The target is the fucose-binding lectin II (PA-IIL) of Pseudomonadota.

Target sequence: MAKQGVFTLPANISFGVTAYANSQYTETLTVLVDGVSKGTFSGTGANEVSLGHKVFNSGKGAIQVTVSAHGSASDLVSTQVVLGGKANFALLASEDGGDGDYNDCVAILNWAIG

Starting nanobody, numbered sequentially like the target: QVQLVESGGGLVQSGDSLRLSCTASGRAFKLNPMGWYRQAPGKRRELVADILEEDFILYADSVKGRFTISRDNTKDTVYLQMNSLKPEDTAVYYCNAFSFELMEEYWGKGTQVTVSS

Here is the predicted structure of the unmutated complex.
Amino acid sequence: MAKQGVFTLPANISFGVTAYANSQYTETLTVLVDGVSKGTFSGTGANEVSLGHKVFNSGKGAIQVTVSAHGSASDLVSTQVVLGGKANFALLASEDGGDGDYNDCVAILNWAIG
Amino acid sequence: QVQLVESGGGLVQSGDSLRLSCTASGRAFKLNPMGWYRQAPGKRRELVADILEEDFILYADSVKGRFTISRDNTKDTVYLQMNSLKPEDTAVYYCNAFSFELMEEYWGKGTQVTVSS
Repeated sequence: MAKQGVFTLPANISFGVTAYANSQYTETLTVLVDGVSKGTFSGTGANEVSLGHKVFNSGKGAIQVTVSAHGSASDLVSTQVVLGGKANFALLASEDGGDGDYNDCVAILNWAIG
Repeated sequence: QVQLVESGGGLVQSGDSLRLSCTASGRAFKLNPMGWYRQAPGKRRELVADILEEDFILYADSVKGRFTISRDNTKDTVYLQMNSLKPEDTAVYYCNAFSFELMEEYWGKGTQVTVSS
């Protein structure tokens, strides 16, 4: 069983994070780099509401993303893909309840940028 | 080479408390985060509680308010205080730890918690 919400990036690069919500609860997504929280995204909405986009530095390359809603940890699913051997994405979805559609907060990490 | 050893599991009655401990050994690097997962028969393993950085703690909704995670960094030990136990808490509880230095995840062998009505 692989740990969800953990990603390996190249060291010392910029990467983008974009997040969306599909939840009546306020979703809080936190980005940690090398075990230290570097920023959050927060909001609520029903129709893929944008929580924004932020850029982070990857430090040593150890990235963790967590999601919480109504004060509790959301269940995460995640993967990392490379398109065309060049375009890198880390994909994350989360579930606040028991129904298992995993759309309550979704996020895309991508690099390289700039 | 990293070993996580859980203790404190057992058979208890509904409403009782248990305290689990997990101690890490066999390493020269910091483990962060550390936490607890559980797996009930026929279910997938799920997060119970995770302690990420010193004041950043996550709980599953099903245990929030009843369970408390804590960590003694001087002994590399993480604890789970489980109060107001319910039959639904019956599972094997696994200690989990991560090394950002090595990008590696570590698991204990698990400790059985059984809550009878």

All structures and binding effects described here come from computation, with none measured experimentally.

Round 1 makes L52V in CDR2 and F100W in CDR3. L52 rests against target L32, and F100 against target D34, G35 and A62. The pair is predicted to weaken binding. V52 only grazes the target, while W100 keeps A62 but trades D34 and G35 for V6. Either the shorter reach of valine or the bulk of tryptophan could be responsible. The starting design remains the parent.

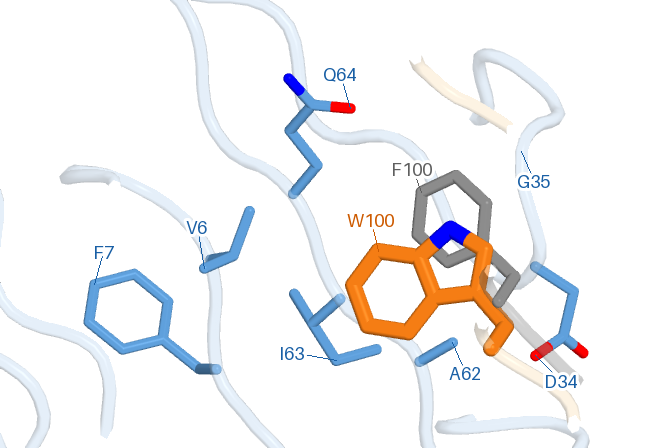
F100W near target V6, D34, G35 and A62, with the old side chain gray, the new one orange and target residues blue. The close-ups each come from a single predicted structure, whose polar contacts are dashed; some don't hold up in repeat predictions, and the text doesn't count them.

Round 2 combines D50Y in CDR2 with E105R in CDR3. D50 forms a salt bridge with target K3, while E105 lies against that lysine and hydrogen-bonds to its backbone. The modelled interaction gets much weaker, and no reliable pose emerges. Removing both acids and adding a positive charge near a lysine is a plausible cause.

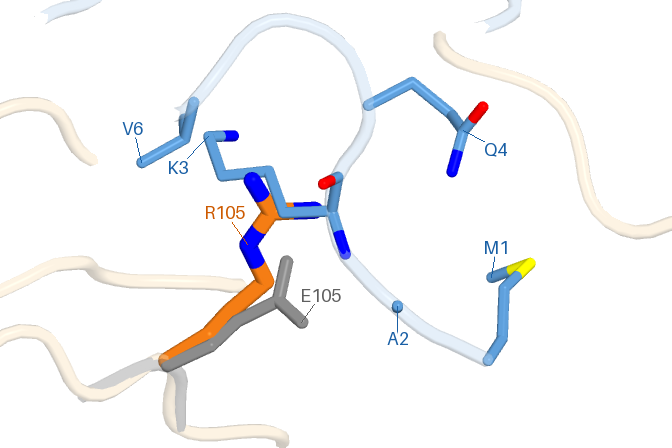
E105R laid onto the parent's pose, near target M1, A2 and K3.

Round 3 tries E53L and F56S, both in CDR2. E53 hydrogen-bonds to the backbone of target S37, and F56 covers target T30 and L32. This is predicted to be damaging. L53 settles against target G35, but S56 makes no lasting contact. Serine is probably too small to replace the ring, though the lost hydrogen bond may also matter.

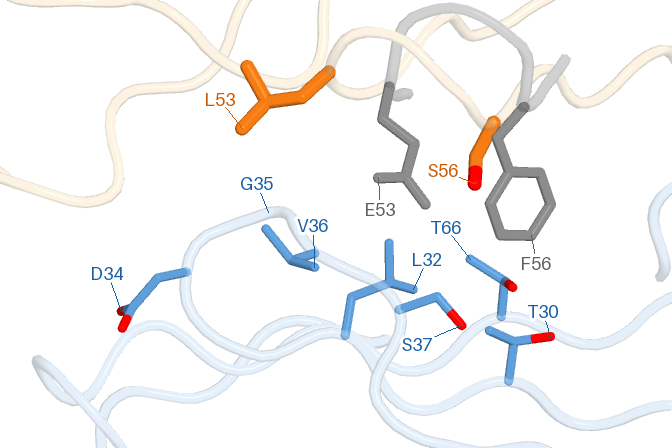
E53L and F56S with target T30, L32, G35 and S37.

Round 4 makes P33K in CDR1, where the proline only brushes target K3 and Q64. Binding is predicted to weaken sharply, and the complex cannot be placed with confidence. A long, positive side chain may be repelled by target K3, and the loop may miss the rigidity of proline.

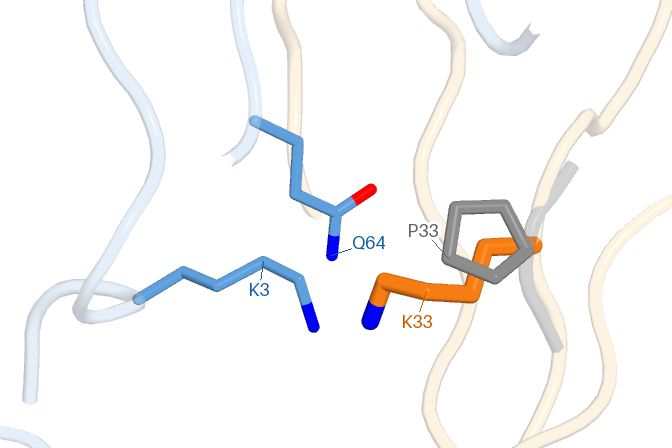
P33K laid onto the parent's pose, beside target K3 and Q64.

Round 5 makes F100Y, adding a hydroxyl to the ring that sits on target D34, G35 and A62. The mutation is predicted to strengthen binding. Y100 keeps that packing and gains a hydrogen bond to the backbone of G35, which likely explains the benefit. Elsewhere, binder E53 gains a bond to the side chain of target S37, and binder E105 loses its bond to target K3. This design becomes the parent.

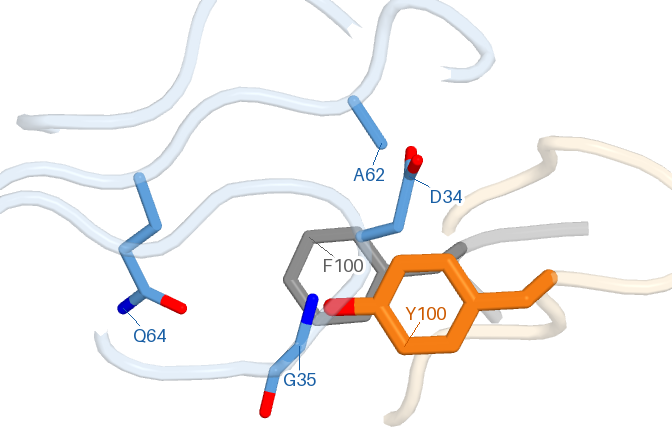
F100Y with target D34, G35, A62 and Q64.

Round 6 pairs P33Q with Y100F. P33 lies at the fringe of target K3 and Q64, and Y100 both packs against and bonds to target G35. The modelled interaction gets weaker. Q33 hydrogen-bonds to target Q64, but F100 has no bond to G35, and the salt bridge from binder D50 to target K3 disappears. The result fits a useful role for the tyrosine hydroxyl, although P33Q may share the cost.

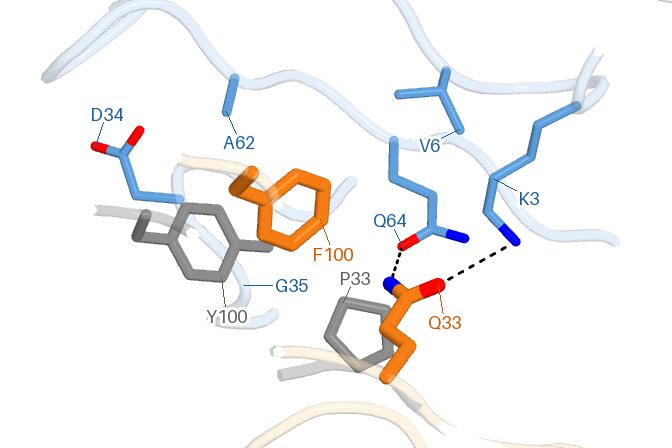
Y100F and P33Q with target K3, G35, A62 and Q64.

In round 7, L52A shortens the side chain touching target L32, and Y100N replaces the ring on target D34, G35 and A62. Together they are predicted to be highly damaging. The pose shifts, A52 scarcely reaches the target, and binder E53 lets go of target S37. N100 packs against D34 and bonds to its backbone, but a small polar group apparently cannot make up for the lost packing at both positions.

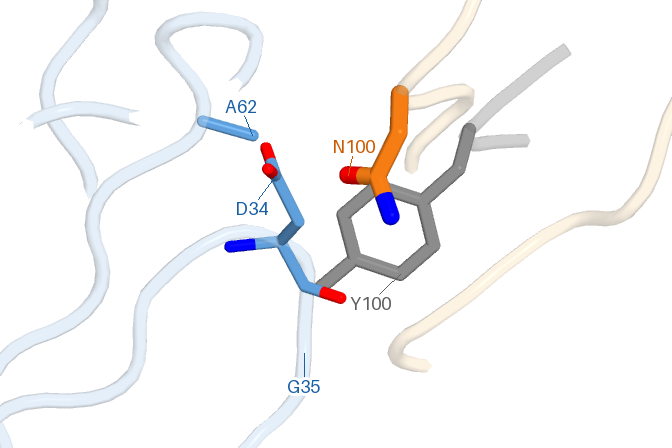
Y100N with target D34, G35 and A62.

Round 8 makes F56H alone, changing the ring that lies over target T30 and L32. It is predicted to weaken binding greatly. H56 finds no stable contact, and its neighbours suffer too: binder L52 leaves target L32, and binder E53 loses its hydrogen bonds to target S37. In this parent, the smaller, more polar ring seems unable to hold CDR2 against the target.

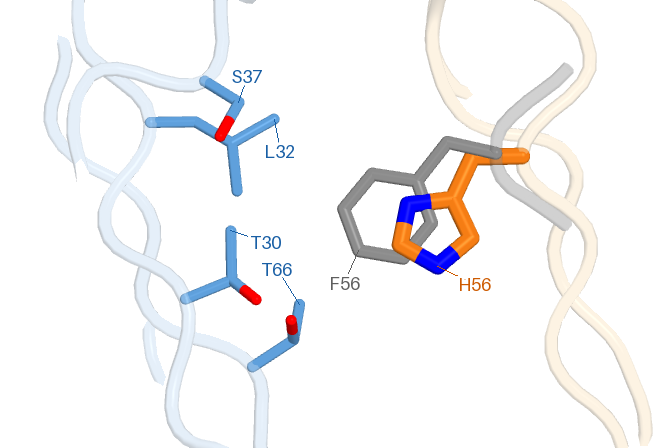
F56H with target T30, L32, S37 and T66.

Round 9 brings E53D and Y100L. E53 bonds to the backbone and side chain of target S37, and Y100 to the backbone of target G35. The modelled interaction becomes far weaker. D53, probably too short to reach S37, only skims target L32. L100 touches target A62 and Q64 but leaves D34 and G35, and it has no polar group to replace the hydroxyl. Either change could account for the loss.

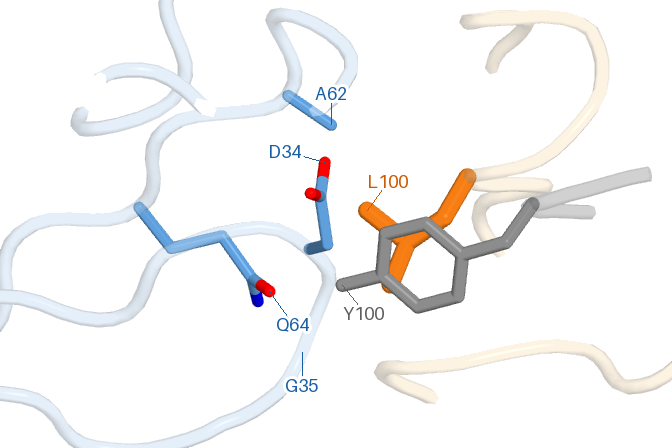
Y100L with target D34, G35, A62 and Q64.

Round 10 tests L31F, at a CDR1 position with no persistent target contact. The mutation is predicted to be very damaging. F31 does not engage the target either, and contacts elsewhere are reshuffled, with binder F98 leaving target A62. The contacts do not explain so large a loss, though an effect on loop shape is possible.

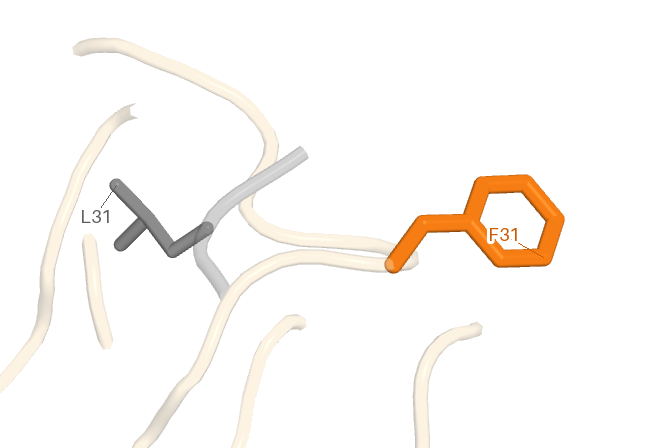
L31F with the parent laid onto the new pose, and no target residue close enough to be drawn.

Round 11 combines Y59L in CDR2 with N96E in CDR3. Y59 makes a backbone-to-backbone hydrogen bond with target A73, and N96 bonds to target K3. Predicted binding weakens steeply, leaving no dependable pose. An acid beside a lysine looks attractive, but E96 may crowd the negative charges of binder D50 and E105. The effect of Y59L cannot be separated out.

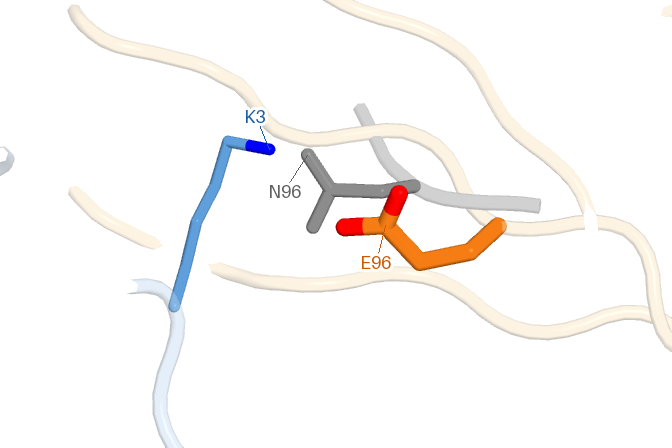
N96E beside target K3.

Round 12 makes E53G and F56H together. In the parent, E53 bonds to target S37 and F56 rests on target T30 and L32. The combination is predicted to be advantageous. The pose shifts so that H56 packs against T30 and L32 and hydrogen-bonds to target T66, while G53 just grazes target G35. Binder L52 now reaches target Q64, to which binder Y100 also bonds. The salt bridges from binder R44 to target D75 and from binder D50 to target K3 are lost.

Because F56H alone was damaging in the same parent, the small, flexible glycine probably lets the loop seat the histidine. E53G is not tested alone, so its own share is unknown. Both mutations join F100Y in the new parent.

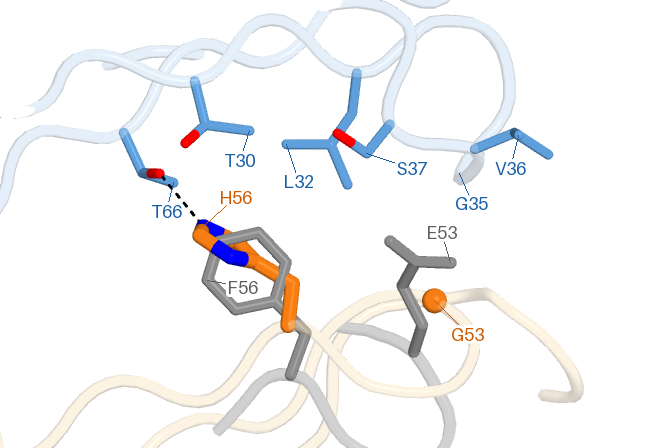
F56H and E53G with target T30, L32, G35, S37 and T66.

Round 13 tries L58Q in CDR2 with Y100S. L58 touches target T66, while Y100 spans target D34, G35, A62 and Q64 and bonds to Q64. The modelled interaction gets much weaker. Q58 keeps T66 and adds target A73, but S100 hardly reaches A62, and binder M103 comes away from target V6 and F7. Loss of the ring is the likelier cause, since a hydroxyl on so short a side chain cannot cover the same surface.

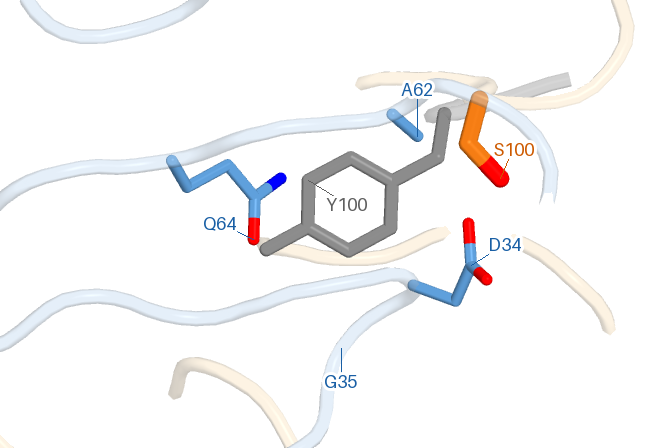
Y100S with target D34, G35, A62 and Q64.

Round 14 pairs L52Q with Y100F. L52 lies against target L32 and Q64, and Y100 hydrogen-bonds to that same glutamine. These mutations are predicted to weaken binding. Q52 keeps only Q64, while F100 moves onto target V6, A62 and I63 without the hydrogen bond. Binder D50 regains its salt bridge to target K3, but this apparently does not offset the lost hydrophobic contact and hydroxyl.

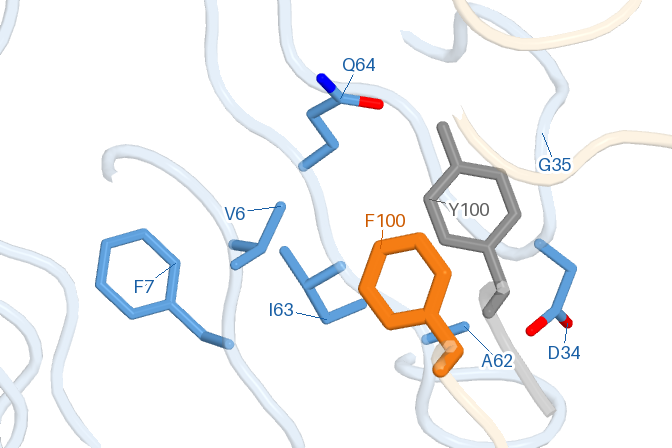
Y100F with target V6, A62, I63 and Q64.

Round 15 makes G53A, adding a methyl group where glycine lightly touches target G35. The mutation is predicted to be severely damaging. A53 makes the same faint contact, but the pose shifts: binder H56 leaves target T30 and L32, and binder L52 leaves target Q64. This supports the idea that, with histidine at 56, the loop needs the small size or backbone freedom of glycine.

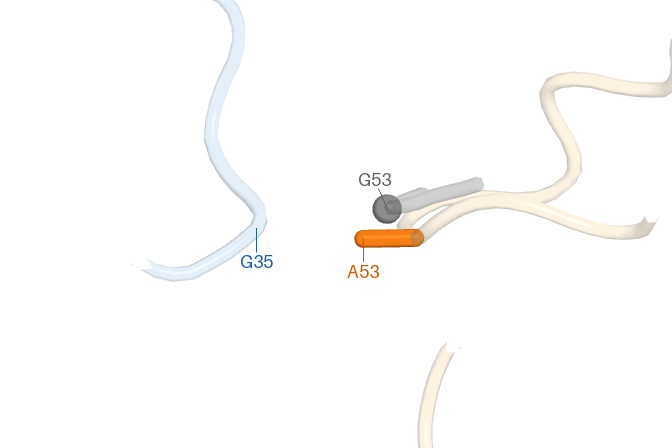
G53A beside target G35.

Round 16 combines L52I and Y59T. L52 contacts target L32 and Q64, and Y59 bonds through its backbone to target A73. The modelled interaction gets stronger. I52 and T59 keep those same contacts, while binder P33 now packs against target K3 and binder L58 against A73. These β-branched residues may steady the strands flanking the CDR2 turn, but neither can be credited separately. Both are kept.

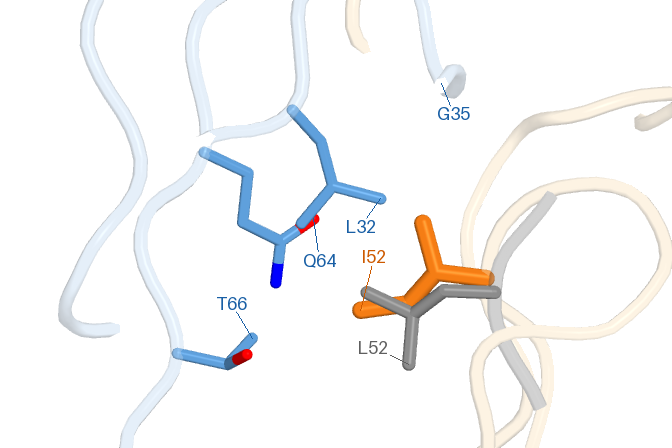
L52I with target L32, G35, Q64 and T66.

The best design carries L52I, E53G, F56H, Y59T and F100Y. It has a confidently modelled interface and is predicted to bind far more strongly than the starting nanobody.

Final sequence: QVQLVESGGGLVQSGDSLRLSCTASGRAFKLNPMGWYRQAPGKRRELVADIIGEDHILTADSVKGRFTISRDNTKDTVYLQMNSLKPEDTAVYYCNAFSYELMEEYWGKGTQVTVSS

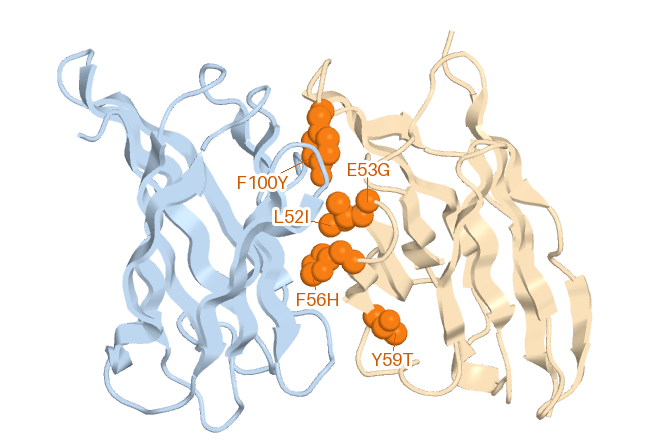
The final complex, with the target pale blue, the binder pale orange and the side chains that differ from the start as orange spheres.

Against this target, the predictions favor a binder that covers the strand surface around target T30, L32, A62, Q64 and T66 with both CDR2 and CDR3. Binder position 100 does best with tyrosine, whose ring lies on target G35, A62 and Q64 while its hydroxyl can form a hydrogen bond. Position 52 suits a hydrophobic side chain long enough to reach target L32, such as isoleucine or leucine. Position 56 suits a ring over target T30 and L32, with histidine favored when paired with glycine at 53.

Around this core, binder L58 packs against target T66 and A73, and position 59 bonds to A73 through its backbone, so it need not be aromatic. Framework residues D61 and K64 of the binder hydrogen-bond to target S72 and the backbone of H70. Binder P33, F98 and M103 supply nonpolar packing against target K3, V6 and F7.

The predictions argue against small side chains at binder positions 52, 56 and 100, though these were only tried alongside other mutations. They also disfavor positive charge near target K3, alanine at 53 alongside H56, and phenylalanine at 31. Salt bridges alone are a poor guide here: the best design does without those of the starting nanobody, and variants that restore one are still predicted to bind more weakly than their parent.